Reading a Binder Against a DUF2799 Domain, One Change at a Time

The target is a DUF2799 domain-containing protein from Limnobaculum, and its surface poses a mixed problem. One part of the site is greasy, with Ile7, Phe13 and Ile14 on a target helix. Another sets the aromatic rings of Tyr43, Trp60 and Tyr61 beside the charged Lys36 and Glu39. A binder has to cover oily surface without leaving polar groups poorly matched. The one studied here is a minibinder with three helices.

All structures and outcomes here are computed from models and interface scoring; none has been measured at the bench.

Target sequence: MKHMIAILCTLLFISGCSSSPDGILDSSDNSGLPSKWFEIGHYEAITGNGVKDNMVLSEWYGEAEINRTAYLQGFAKGQDELCQPEKIADMARTNQEFPASCNSTPNAEQLKDSWQQLIEK
Starting binder, the first template: SPEDEELERFLYVLQIVQLIFVYLILEAKKKDKKLAKKYKKEYKKTQRIFLKIFIKNFGNHKNSNLILKLIIEDMILVDEFLN

A model of the two together, with the target as the first chain:
Amino acid sequence: MKHMIAILCTLLFISGCSSSPDGILDSSDNSGLPSKWFEIGHYEAITGNGVKDNMVLSEWYGEAEINRTAYLQGFAKGQDELCQPEKIADMARTNQEFPASCNSTPNAEQLKDSWQQLIEK
Amino acid sequence: SPEDEELERFLYVLQIVQLIFVYLILEAKKKDKKLAKKYKKEYKKTQRIFLKIFIKNFGNHKNSNLILKLIIEDMILVDEFLN
């Protein structure tokens, strides 16, 4: 029941955004907003996927032109958000695999060692 | 406008599909962890498909960057809920 309420609230936020006040929608002329490739990179890193080359990105998302710089910037943001000791420990406690996106972080070895100590067999 | 109506339909379908996957994954977790893992895999593929459709059909929408950001934040919250 508590989990269903949380999902409904999330869904209502998406629906409310479609019918949200004009101020939010009027202010989004895309000036100052990150590239779509930044958002894709962020998504892929925070969901635990490794960096993809441009050919794979083009095939996966159906877009021939890739903003590689924006993708890598968004990917780095997702790494910063996911590849934290507390987040990795929680993943280990729920028997999740170590996220591939964290393999290229400076603290990857410490994170993987912590994950391995906590993972349940 | 017709573009806004199509976008609202897309968001509605996304929400319904997310709800169906949440239901399937939570029910599978009760009795068959292999099935739950399979449904989580299919859900991740479905998230990518929604992102692909959005970029292709709504990438030039005046609010596309904001809406894409909100879609991704929603997907992350659903993923956290399912863990």

1. Q: On helix 3 of the binder, Ile76 lies against the target's Ile46, and Phe81 lies against His3 and Ile7. What happens with proline in place of Ile76 and tryptophan in place of Phe81?
A: The pair brings a large predicted loss, and the template stays as it is. Neither new residue has a reliable modelled position at the interface, so there are no new contacts to read. Proline tends to break helices, which may contribute, but the two changes come together and cannot be separated.

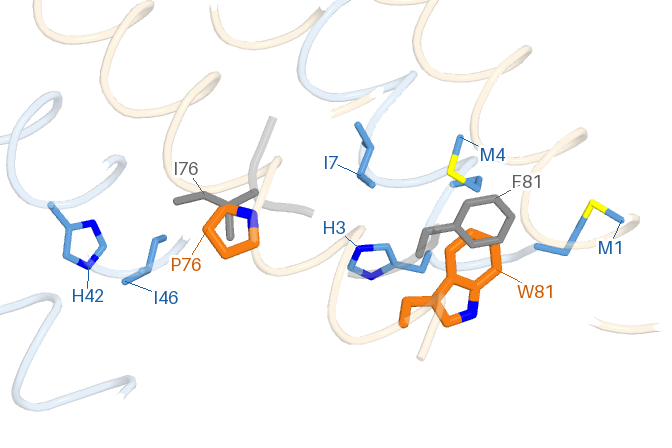
Proline in place of Ile76 and tryptophan in place of Phe81, near the target's His3, Ile7 and Ile46, with old side chains gray, new ones orange and target residues blue. The close-ups each come from a single predicted structure, whose polar contacts are dashed; the text goes by what most predictions agree on, which may be fewer bonds.

2. Q: Ile55, on helix 2, touches the target's Ile40 and Tyr61. What does leucine in place of Ile55 do?
A: This change is expected to help, a plain gain, and leucine joins the template. Leu55 keeps Tyr61, gives up Ile40, and reaches Lys36 and Glu63. The binder also settles a little differently, and its Asp74 now meets the target's Leu11. Leucine is as oily as isoleucine but differently branched, so the benefit probably comes from fit.

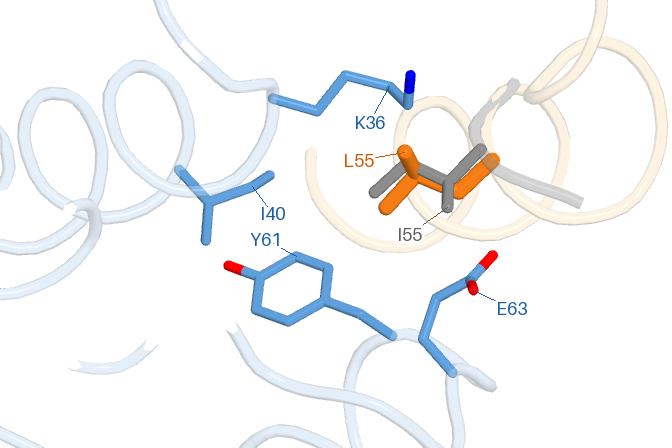
Leucine in place of Ile55, near the target's Lys36, Ile40, Tyr61 and Glu63.

3. Q: Leu7 on helix 1 sits against the target's Met4, and Leu68 on helix 3 covers Lys36 and Glu39. What follows from phenylalanine in place of Leu7 and asparagine in place of Leu68?
A: A large predicted loss follows, and neither change is kept. The model no longer places either residue dependably. Asparagine offers less oily surface than leucine, a possible part of the cause, but the design does not show which change does the harm.

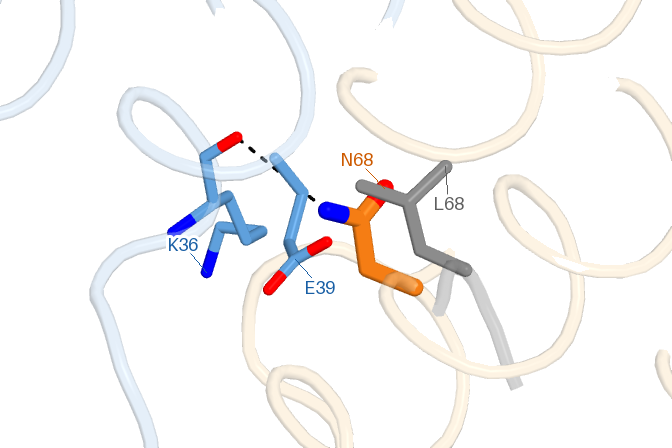
Asparagine in place of Leu68, near the target's Lys36 and Glu39.

4. Q: Ile72, on helix 3, rests on the target's Glu39 and Tyr43. How does valine in place of Ile72 fare?
A: It makes no real difference to the prediction, and the template keeps isoleucine. Val72 touches the same two residues. Valine is only slightly smaller and just as oily, which is probably why so little changes.

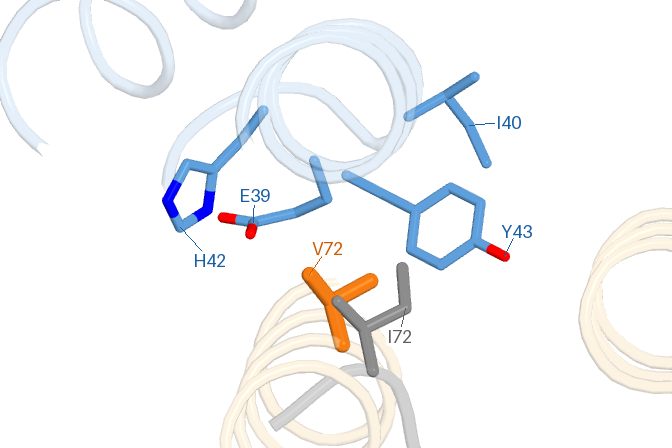
Valine in place of Ile72, near the target's Glu39, Ile40 and Tyr43.

5. Q: Gln15, on helix 1, lies along the target's Thr10, Leu11 and Ile14, while Leu66 on helix 3 only grazes Leu33. What do aspartate in place of Gln15 and alanine in place of Leu66 do together?
A: The prediction stays level, and neither change is carried forward. Asp15 keeps Leu11, loses Thr10 and Ile14, and gains a hydrogen bond to the target's Ser15. Ala66 still has only light contact, now with Asp29 as well as Leu33. The new hydrogen bond may offset the lost contacts, though the pairing leaves that open.

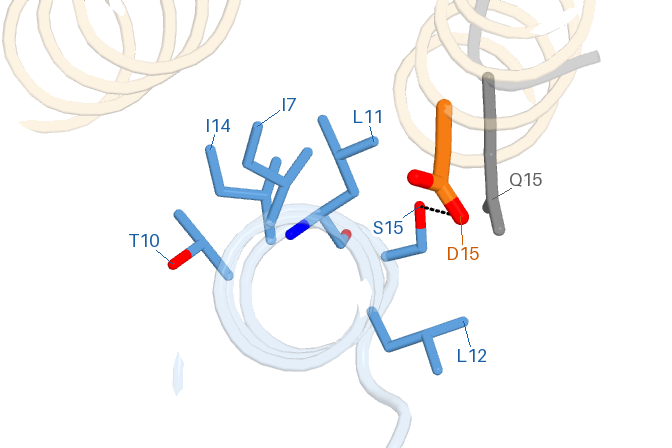
Aspartate in place of Gln15, near the target's Thr10, Leu11, Ile14 and Ser15.

6. Q: At the same position, what does glutamate in place of Gln15 do on its own?
A: Again there is no clear gain or loss, and glutamine stays. Glu15 holds on to Leu11 but leaves Thr10 and Ile14. Those two contacts, it seems, are not decisive for the predicted result.

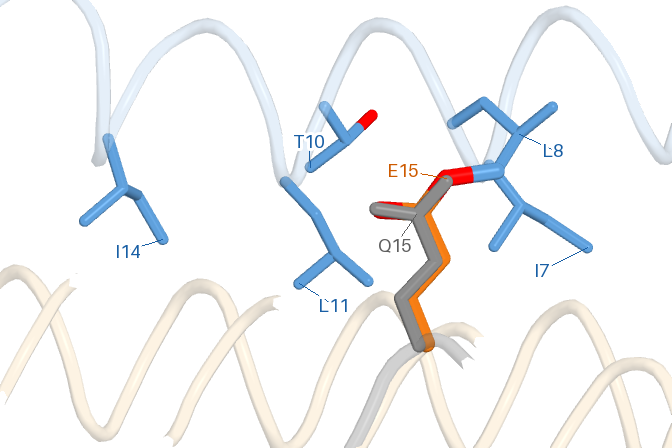
Glutamate in place of Gln15, near the target's Thr10, Leu11 and Ile14.

7. Q: Asn83, in the loop at the binder's end, hydrogen-bonds to the target's Gln96. What does histidine in place of Asn83 change?
A: Very little: the predicted outcome is about even, and asparagine remains. His83 also hydrogen-bonds to Gln96. Both side chains are polar, so either can plausibly serve here.

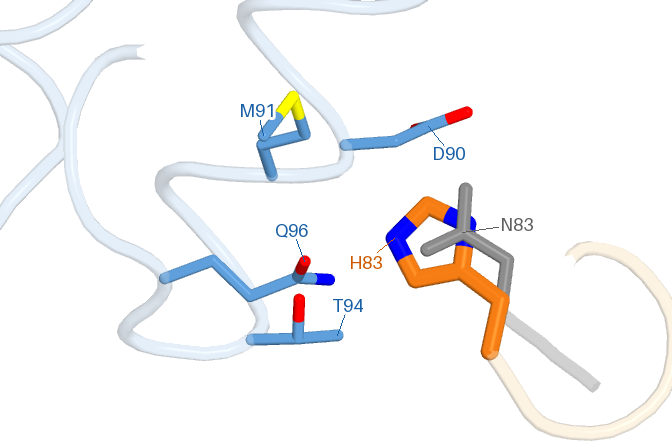
Histidine in place of Asn83, near the target's Gln96.

8. Q: His61 sits in a binder loop, with only light contact to the target's Met4. What does phenylalanine in place of His61 do?
A: It is expected to hurt, a plain loss, and histidine is retained. Phe61 leaves Met4 and has an equally light contact with Asn30. Contacts this slight do not explain the result.

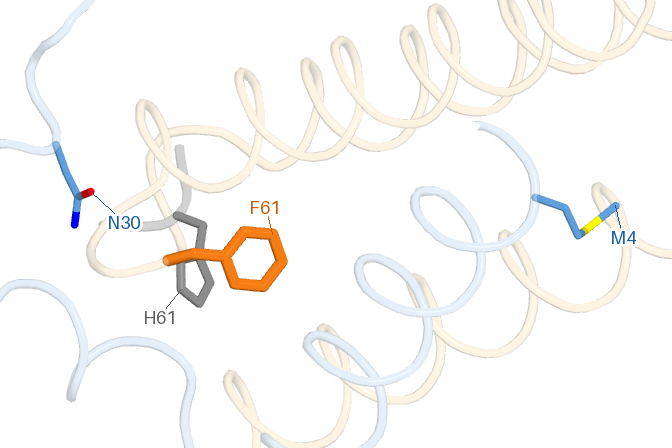
Phenylalanine in place of His61, near the target's Met4 and Asn30.

9. Q: Back on helix 3, Ile72 still touches Glu39 and Tyr43. What does methionine in place of Ile72 bring?
A: The forecast is essentially unchanged, and isoleucine stays. Met72 keeps both contacts and adds Ile40. As the binder resettles, its Ile76 gains Tyr43, but its Gln47 loses both a hydrogen bond to Tyr43 and contact with that ring. Gains and losses may simply cancel.

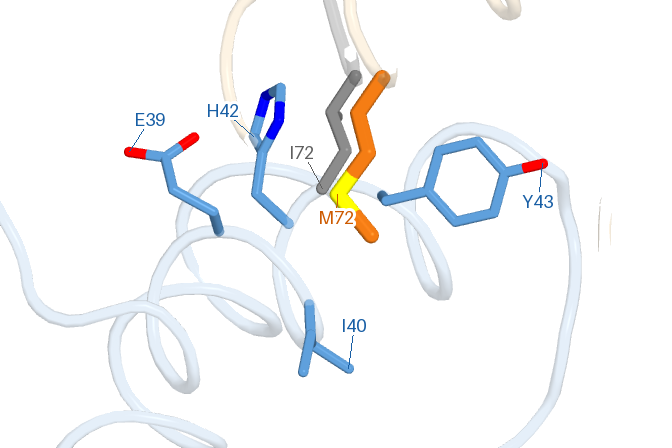
Methionine in place of Ile72, near the target's Glu39, Ile40 and Tyr43.

10. Q: Arg48, on helix 2, lies against the target's Trp60 and hydrogen-bonds to that residue's backbone. What does lysine in place of Arg48 do?
A: A large loss is predicted, and arginine stays in the template. Lys48 still rests on Trp60, but the hydrogen bond is gone. The positive charge is the same in both, so charge alone evidently does not suffice; the missing hydrogen bond is a likely contributor.

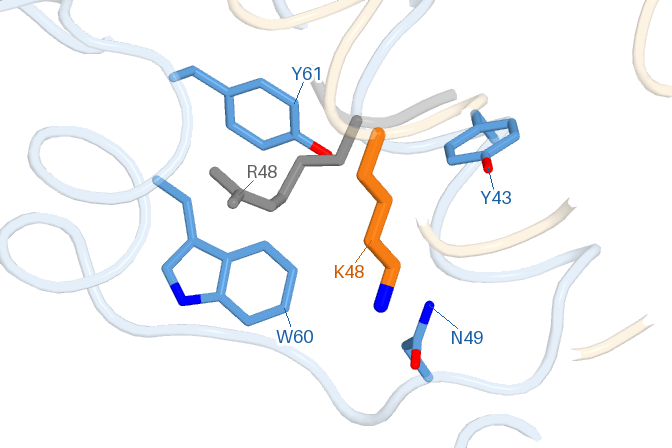
Lysine in place of Arg48, near the target's Trp60 and Tyr61.

11. Q: Asp79, late in helix 3, makes only glancing contact with the target's Thr47. What does histidine in place of Asp79 do?
A: A plain predicted gain results, and histidine enters the template. His79 lies firmly against Thr47. Nearby, the binder's Lys44 gains a hydrogen bond to the backbone of Thr47, though Asn65 loses one to the backbone of Pro34. Histidine's larger side chain probably covers Thr47 better than aspartate's.

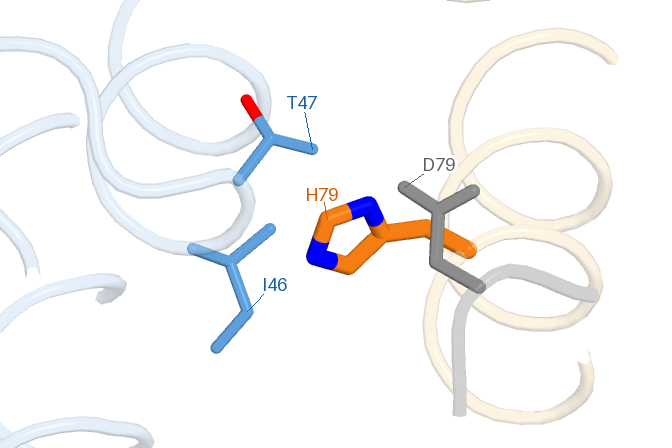
Histidine in place of Asp79, near the target's Ile46 and Thr47.

12. Q: Ile76 now touches the target's His42, Tyr43 and Ile46. What does methionine in place of Ile76 do?
A: This design is expected to do worse, a plain loss, so isoleucine stays. Met76 touches the same three residues, and elsewhere the binder's Asp74 even gains a hydrogen bond to Thr10. The listed contacts do not account for the drop.

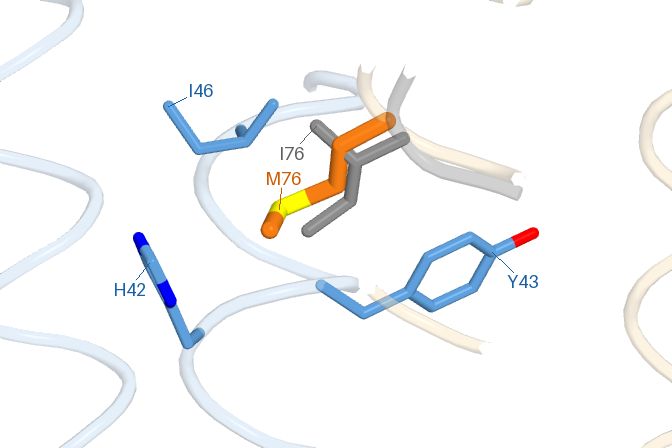
Methionine in place of Ile76, near the target's His42, Tyr43 and Ile46.

13. Q: Glu8, on helix 1, has no lasting contact with the target, and Leu68 on helix 3 now lies against Lys36 alone. What do glutamine in place of Glu8 and phenylalanine in place of Leu68 do?
A: Together they give a plain predicted gain, and both enter the template. Phe68 covers Lys36, Glu39 and Ile40, while Gln8 only brushes Ser18. The wider contact of the aromatic ring is a plausible source of the benefit, but the design does not isolate it.

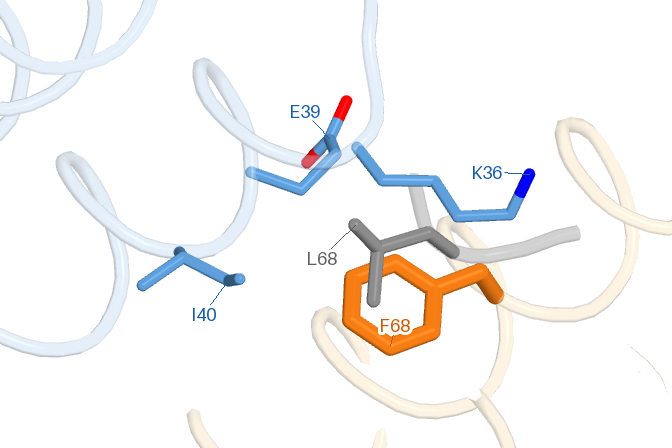
Phenylalanine in place of Leu68, near the target's Lys36, Glu39 and Ile40.

14. Q: Gln8 has just that light touch on the target's Ser18. What does alanine in place of Gln8 do?
A: The predicted result holds steady, and glutamine is kept. Ala8 makes no lasting contact. The brush with Ser18 therefore seems to matter little, though this does not tell us whether removing Glu8's charge did.

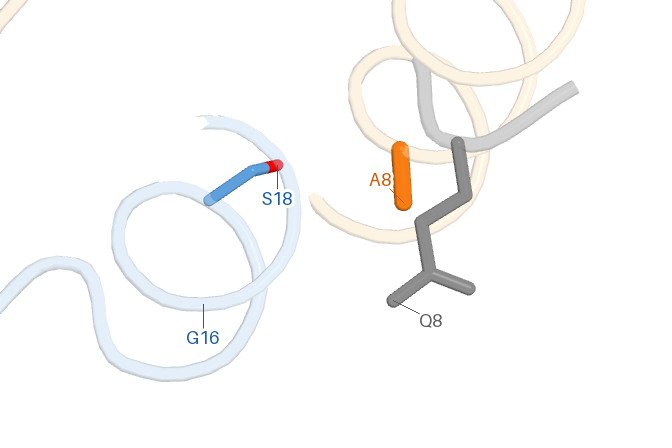
Alanine in place of Gln8, near the target's Ser18.

15. Q: Tyr12 on helix 1 lightly meets the target's Ile14, and Lys44 on helix 2 hydrogen-bonds to Asn49 and to the backbone of Thr47. What follows from lysine in place of Tyr12 and glutamine in place of Lys44?
A: No meaningful shift is predicted, and the template is unchanged. Lys12 has no lasting contact, and Gln44 keeps only faint ones with Tyr43, Thr47 and Asn49. As a pair, the changes suggest that Lys44's hydrogen bonds are not essential, unless one change hides the other's effect.

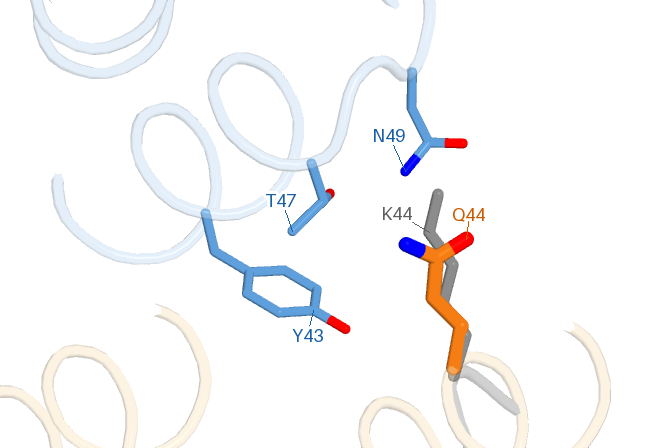
Glutamine in place of Lys44, near the target's Tyr43, Thr47 and Asn49.

16. Q: On helix 3, Lys69 lies against the target's Glu39, and Glu80 lightly meets Ile46. What do proline in place of Lys69 and lysine in place of Glu80 do?
A: The design is predicted to perform about as well as the template, which stays put. Pro69 still touches Glu39, and Lys80 lies more fully on Ile46. The binder moves, gaining some oily contacts and losing Gln47's hydrogen bond to Tyr43, a mixture that may balance out.

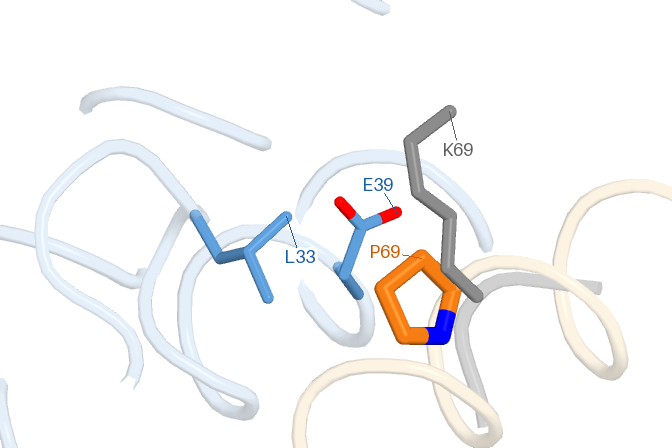
Proline in place of Lys69, near the target's Leu33 and Glu39.

17. Q: Leu19, on helix 1, rests on the target's Ile7. What does serine in place of Leu19 do?
A: Little changes in the prediction, and leucine remains. Ser19 loses Ile7 and has only a faint contact with Leu8. Meanwhile, the binder's Leu11 and Leu70 both reach Ile14, which may make up for the smaller, more polar side chain.

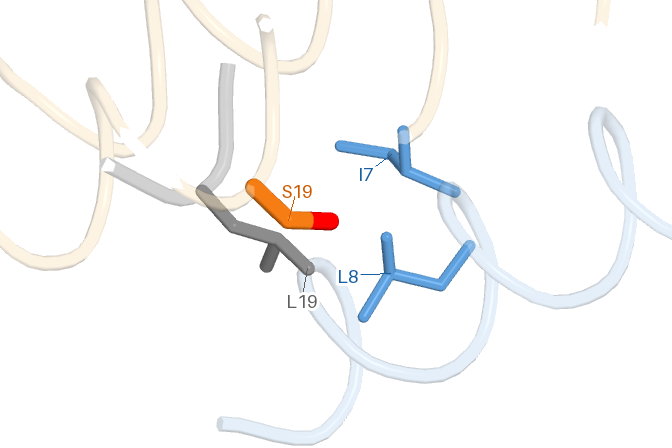
Serine in place of Leu19, near the target's Ile7 and Leu8.

The best design is therefore the template set in the thirteenth trial. It carries Gln8, Leu55, Phe68 and His79, and is predicted to be a large improvement on the starting binder.

Final binder: SPEDEELQRFLYVLQIVQLIFVYLILEAKKKDKKLAKKYKKEYKKTQRIFLKIFLKNFGNHKNSNLIFKLIIEDMILVHEFLN

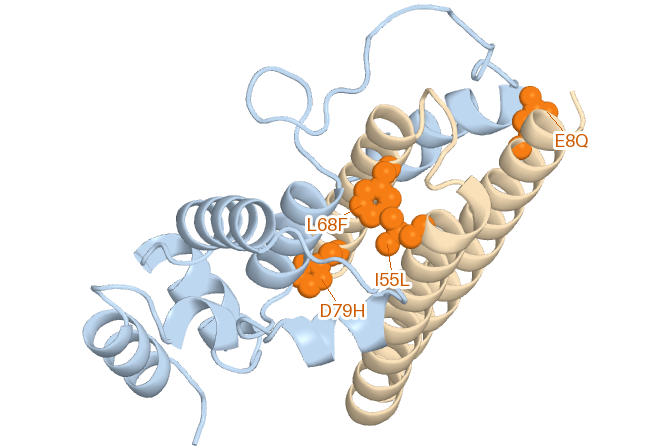
The whole final complex, with the target pale blue, the binder pale orange, and the side chains that differ from the start shown as orange spheres.

What does this target want from a binder? The predictions favor a well-fitted oily side chain at position 55, where leucine beats isoleucine beside Lys36 and Tyr61. At position 68 they favor a broad oily one, phenylalanine, over Lys36, Glu39 and Ile40, though its gain came together with Gln8. Position 79 favors histidine over aspartate against Thr47.

Position 48 calls for arginine at Trp60; lysine keeps the charge but is predicted to lose much. Position 76 is best left as isoleucine: methionine is expected to hurt, and proline was part of a pair with a large loss. His61 is also worth keeping, for reasons the contacts do not reveal.

Other positions look forgiving. Isoleucine, valine and methionine perform alike at 72, as do glutamine and glutamate at 15, asparagine and histidine at 83, glutamine and alanine at 8, and leucine and serine at 19. Changes at 44 and 69 were also tolerated, but only in pairs. The pairs that altered Leu7 with Leu68, and Ile76 with Phe81, are best avoided as pairs; which member does the damage stays open. Above all, counting contacts is not enough: some changes keep their contacts and are predicted to lose, while others give contacts up at no predicted cost.